Shaping a minibinder against a Parcubacteria nucleotidyltransferase domain

A methionine sits in the middle of our site, on a helix it shares with leucines and charged residues. The target is a polymerase beta nucleotidyltransferase domain-containing protein from the Parcubacteria group, and the binder is a helical protein of 63 residues. Every structure and every verdict on binding here is a prediction, untested by experiment.

The target: MNNAVLTVLPETQQEALKNLGVVLLYVHGSVATGSARKDSDVDIAVLFDHTPADSVEATAGIVAALHGFEKEREMDVSILNEASPLLNQTVASQGKLLYARLPDDALLFEMRAMHEYEYSRQVVRLGQELALQYKYKNTRAYD

The starting binder: SKKGYLQYFRKNLKRYYPDLDIDKVAKIYDRLAAEVEEGDLDFEEIIEAARRILAEVAAEDAQ

That methionine is the target's Met111. The binder meets its helix with helices 1 and 3 and a loop. Mutations are always in the binder, and each mutant is compared with the working design, the best so far.

Mutant 1. We begin with tyrosine 8 to histidine and arginine 51 to glutamine, and computed binding goes down. Tyr8 lies against target Leu107, Met111 and Met114 and hydrogen-bonds to Glu110, while Arg51 forms salt bridges with target Asp104 and Asp105. Neutral glutamine cannot replace that charge, but the mutant's placement is too uncertain to assign blame.

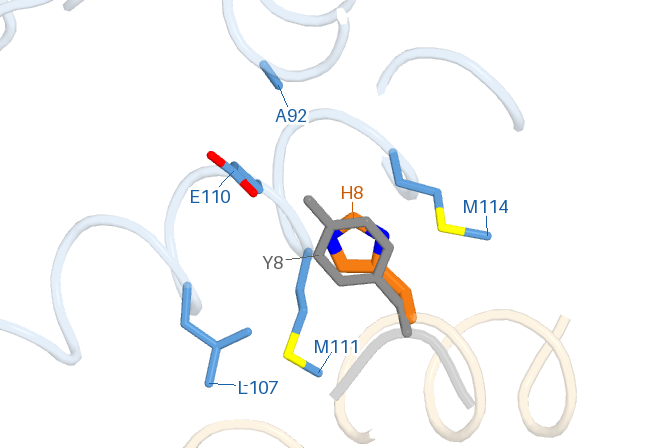
Tyrosine 8 to histidine near target Glu110, Met111 and Met114, with the old side chain gray, the new one orange and target residues blue. These views use one predicted model apiece and draw its polar contacts as dashes; the text follows the consensus of the predictions, so the two can differ.

Mutant 2. With tyrosine 5 to asparagine and glutamate 44 to aspartate, predicted affinity falls sharply. Tyr5 covers target Met114 and His115, hydrogen-bonding to the latter, and Glu44 pairs with target Arg112. No reliable complex emerges; perhaps the shorter side chains cannot reach their partners.

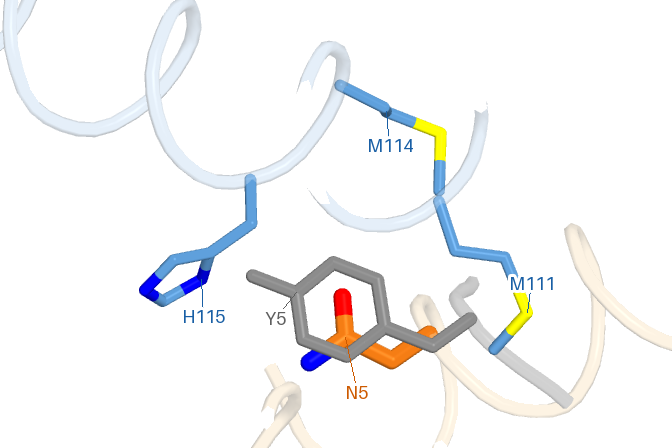
Tyrosine 5 to asparagine, overlaid on the earlier pose, near target Met114 and His115.

Mutant 3. Arginine 15 to lysine plus glutamate 44 to tryptophan sends computed binding down. Both original residues form salt bridges, with target Glu110 and Arg112 respectively. Lysine keeps its charge and tryptophan has none, though the uncertain model cannot tell us which matters.

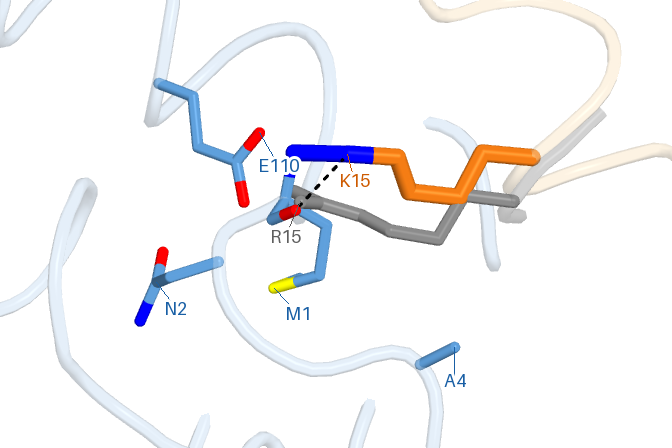
Arginine 15 to lysine near target Glu110 and Met1.

Mutant 4. Next come glutamate 44 to tyrosine and arginine 51 to leucine, and predicted affinity falls steeply. Helix 3 gives up the charges facing target Arg112, Asp104 and Asp105. That plausibly explains why the binder finds no dependable position.

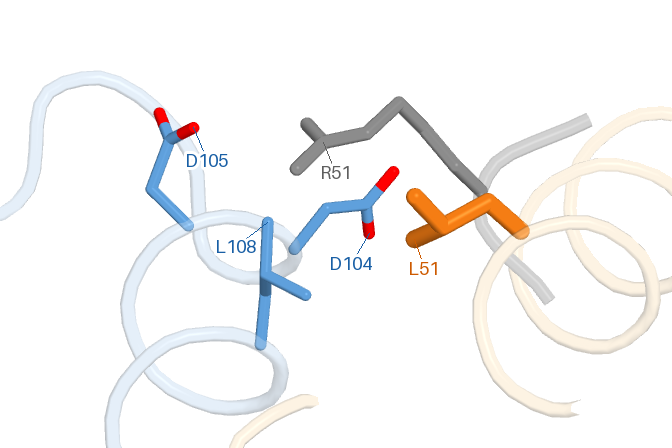
Arginine 51 to leucine near target Asp104, Asp105 and Leu108.

Mutant 5. For isoleucine 46 to glutamate with alanine 50 to valine, computed binding goes far down. The original residues only graze target Met111 and Leu108. The new arrangement is unresolved, but a charge beside methionine, or a branched residue in a tight space, could be costly.

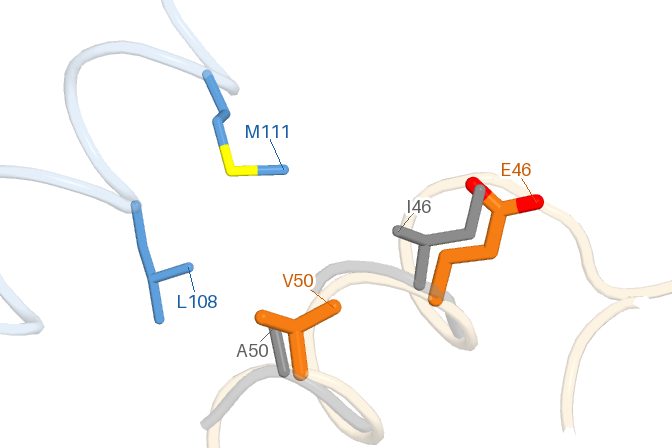
Isoleucine 46 to glutamate and alanine 50 to valine, overlaid on the earlier pose, near target Leu108 and Met111.

Mutant 6. Phenylalanine 43 to tryptophan and isoleucine 46 to lysine bring a large fall in predicted affinity. Phe43 rests against target Met111, Arg112 and His115. With no trustworthy structure, we can only suspect that the larger ring crowds them, or that position 46 dislikes either charge.

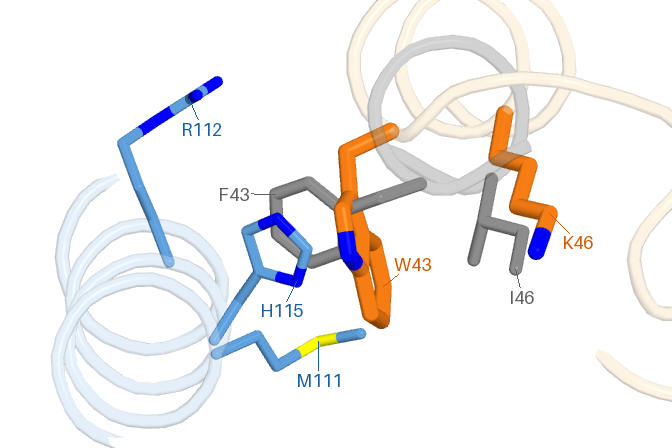
Phenylalanine 43 to tryptophan and isoleucine 46 to lysine, overlaid on the earlier pose, near target Met111, Arg112 and His115.

Mutant 7. Now take phenylalanine 9 to leucine and asparagine 12 to phenylalanine: computed binding goes down sharply. Phe9 covers target Leu107 and Met111, whereas Asn12 just brushes Leu107. Moving the ring along helix 1 may spoil that fit, though the new contacts cannot be read reliably.

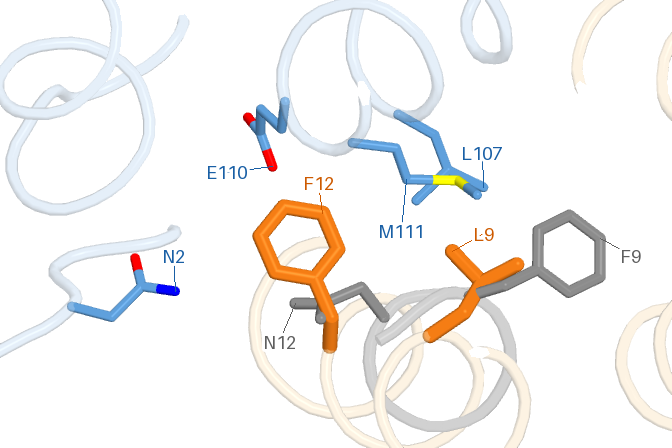
Phenylalanine 9 to leucine and asparagine 12 to phenylalanine, overlaid on the earlier pose, near target Leu107 and Met111.

Mutant 8. With tyrosine 16 to leucine and tyrosine 17 to arginine, predicted affinity rises. Leu16 keeps hydrophobic contact with target Ala106 and Leu107 but gives up the hydrogen bond to Glu110. In the loop, Arg17 replaces a hydrogen bond to the backbone of target Asp104 with a salt bridge, which Arg51 loses. Binder Leu13 also reaches target Leu107. The charge pairing and repacking may both help, and both mutations enter the working design.

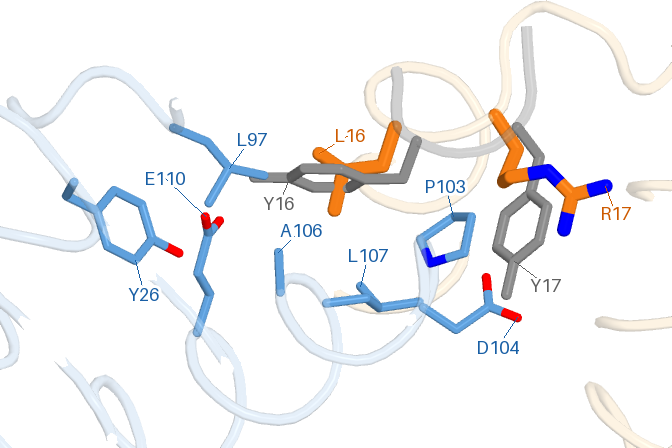
Tyrosine 16 to leucine and tyrosine 17 to arginine near target Asp104, Ala106, Leu107 and Glu110.

Mutant 9. Tyrosine 5 to arginine, together with phenylalanine 43 to histidine, drives computed binding far down. Both original rings touch target His115. More polar replacements may cover it poorly, although the binder's position is now doubtful.

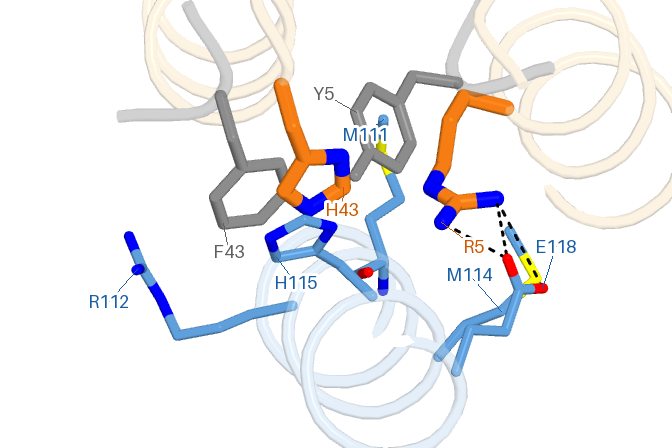
Tyrosine 5 to arginine and phenylalanine 43 to histidine near target Met111, Arg112 and His115.

Mutant 10. We try aspartate 23 to glutamate and isoleucine 47 to leucine, and computed binding goes up. Position 23, on helix 2, makes no lasting target contact either way. Ile47 touches only target Met111 at this stage, while leucine, branching farther out, also reaches Leu108. That is a plausible but unisolated cause, and both mutations carry forward.

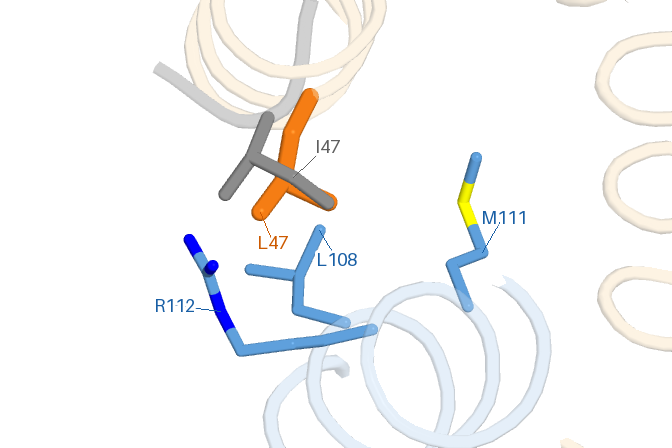
Isoleucine 47 to leucine near target Leu108, Met111 and Arg112.

Mutant 11. After arginine 17 to leucine and phenylalanine 43 to glutamine, predicted affinity falls a long way. The charge facing target Asp104 goes, as does the ring against Met111 and His115. Either loss might explain why no convincing complex forms.

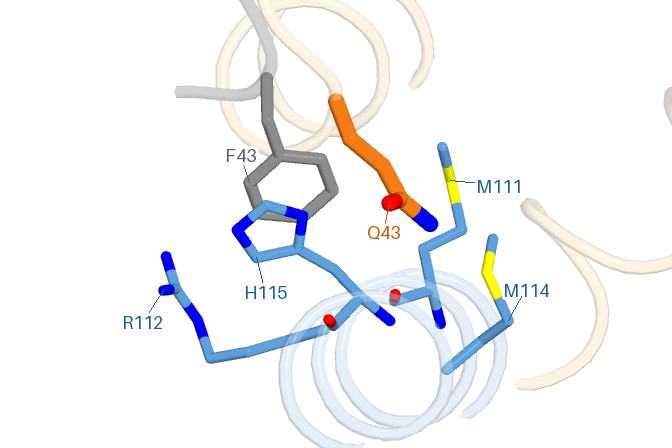
Phenylalanine 43 to glutamine, overlaid on the earlier pose, near target Met111, Arg112 and His115.

Mutant 12. Pair arginine 15 to glutamine with leucine 54 to methionine, and computed binding goes down steeply. Gln15 trades the salt bridge with target Glu110 for a hydrogen bond to the backbone of target Met1. Met54 still touches target Asp104, but binder Leu47 loses target Leu108. The missing charge is a likely contributor.

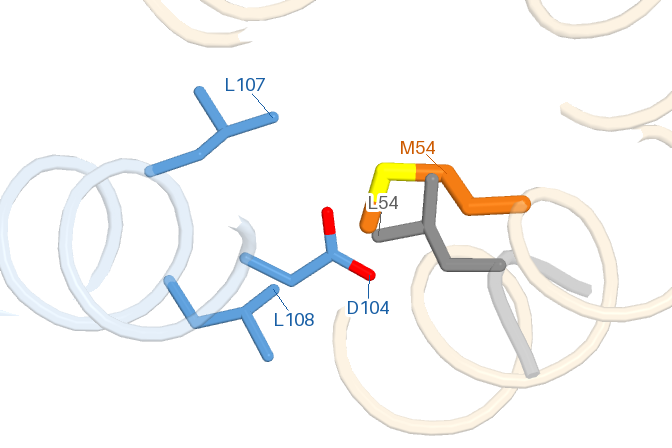
Leucine 54 to methionine near target Asp104, Leu107 and Leu108.

Mutant 13. Tyrosine 8 to glutamate and phenylalanine 43 to tyrosine make predicted affinity rise. Both positions touch less: Glu8 keeps only target Met114, and Tyr43 only target His115. Meanwhile binder Tyr5 and Asn12 settle against target Met111, with Tyr5 moving its hydrogen bond from His115 to the Met111 backbone. Removing the ring at position 8 may make room for this. The working design takes both mutations.

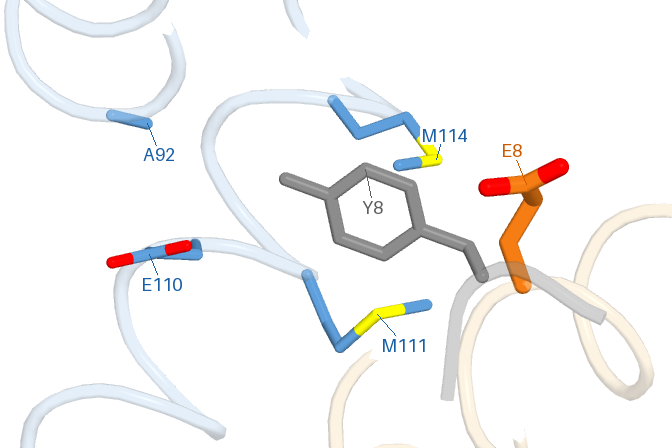
Tyrosine 8 to glutamate near target Glu110, Met111 and Met114.

Mutant 14. With phenylalanine 9 to leucine and leucine 16 to tyrosine, computed binding goes far down. Tyr16 regains its hydrogen bond to target Glu110, but Leu9 holds only Met111 and loses Leu107. Leucine seems too small to span the pair.

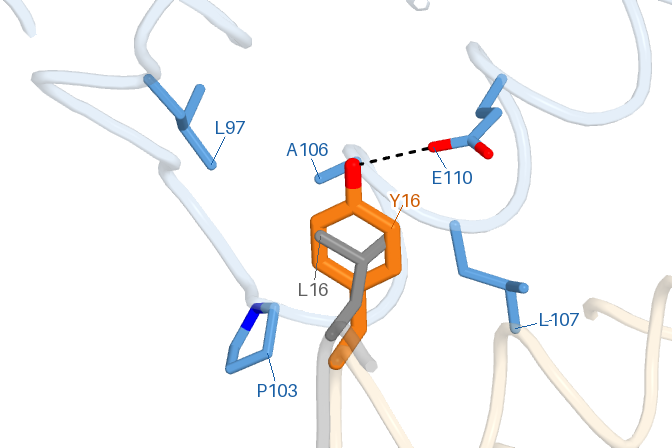
Leucine 16 to tyrosine near target Pro103, Ala106, Leu107 and Glu110.

Mutant 15. Leucine 16 to tyrosine, this time with leucine 54 to isoleucine, leaves predicted affinity about level. Tyr16 again bonds to target Glu110 and binder Arg51 pairs with target Asp105, while Ile54 loses target Leu107. Tyr16 looks tolerable, which points toward Leu9 as the previous mutant's problem. The working design stays as it is.

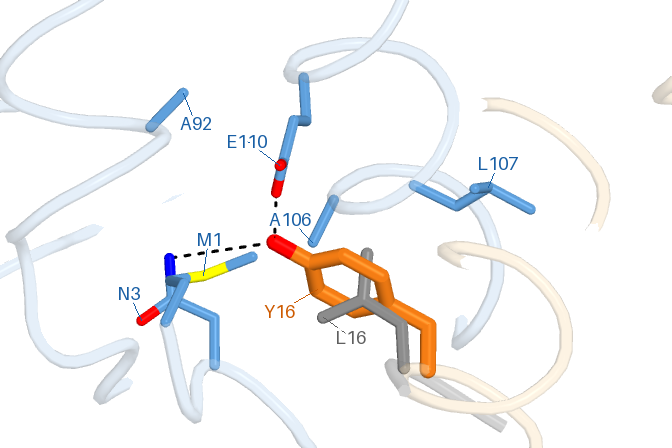
Leucine 16 to tyrosine near target Ala106, Leu107 and Glu110.

Mutant 16. For glutamate 8 to tyrosine with isoleucine 28 to valine, predicted affinity falls sharply. The ring returns to target Met111, while binder Asn12 loses that contact and binder Leu54 loses target Leu107. Crowding is plausible, but Val28, away from the target on helix 2, could also disturb the fold.

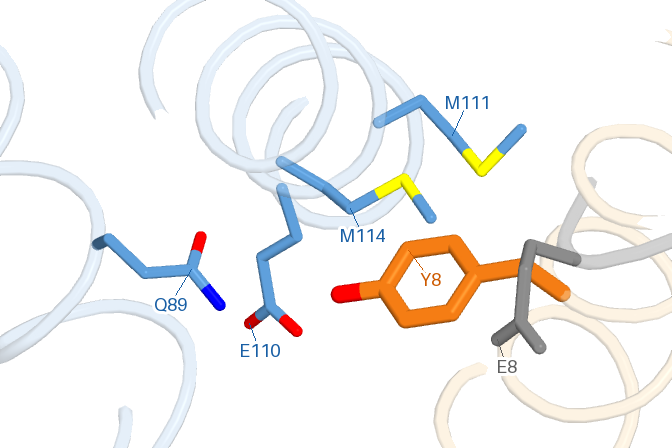
Glutamate 8 to tyrosine near target Glu110, Met111 and Met114.

Mutant 17. Arginine 17 to lysine and leucine 54 to phenylalanine take computed binding far down. Both original residues meet target Asp104, and Leu54 also touches Leu107. Lysine's smaller charged group or the bulky ring may fit badly, but the model is too unsure to say.

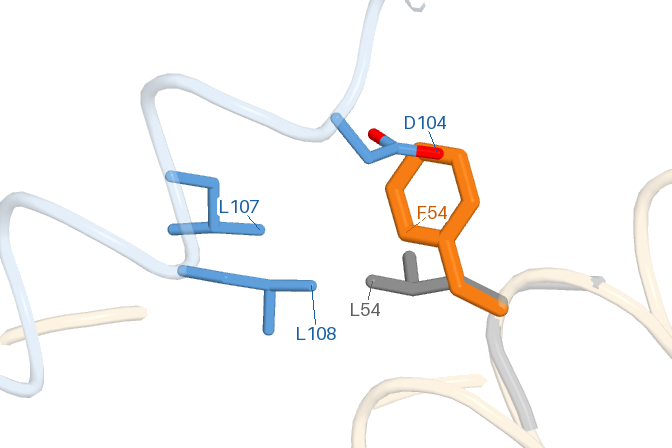
Leucine 54 to phenylalanine, overlaid on the earlier pose, near target Asp104, Leu107 and Leu108.

Mutant 18. With leucine 13 to proline and arginine 17 to aspartate, predicted affinity falls heavily. Proline probably disrupts helix 1 where Leu13 meets target Leu107, and aspartate would repel target Asp104. No credible binding geometry remains.

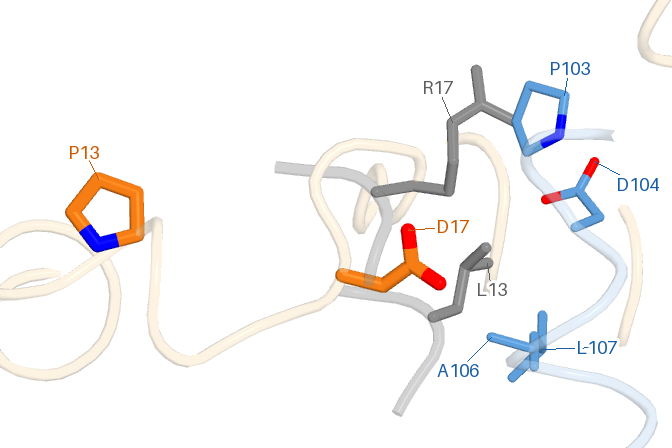
Leucine 13 to proline and arginine 17 to aspartate, overlaid on the earlier pose, near target Asp104 and Leu107.

The best design overall is mutant 13, which also carries the mutations of mutants 8 and 10. Its predicted affinity is far above the start's, and its interface is modelled with confidence.

Its sequence: SKKGYLQEFRKNLKRLRPDLDIEKVAKIYDRLAAEVEEGDLDYEEILEAARRILAEVAAEDAQ

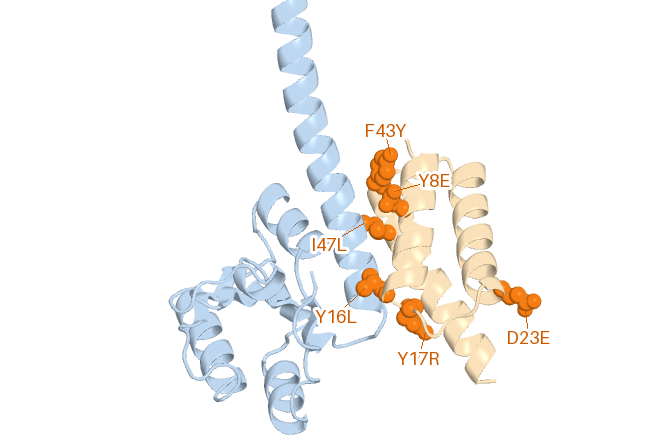
The final complex, target pale blue and binder pale orange, with side chains that differ from the start as orange spheres.

So what does this target want? Because mutations come in pairs, single-position lessons remain inferences. The predictions favor hydrophobic cover for target Leu107 and Met111, centered on binder Phe9, with leucines at 13, 16 and 54 around Leu107 and Tyr5 and Asn12 against Met111. They favor rings at binder positions 5 and 43 beside target His115, glutamate at 8 beside Met114, and leucine at 47, which ends up against Arg112.

Around that center, the predictions favor complementary charges: binder Arg15 for target Glu110, Arg17 for Asp104, and Glu44 for Arg112, despite the nearby target Glu116. Binder Arg51 stays too, lying against target Leu108. They argue against stripping those charges, shrinking the rings at 5, 9 or 43, adding charge at 46, or putting proline in helix 1.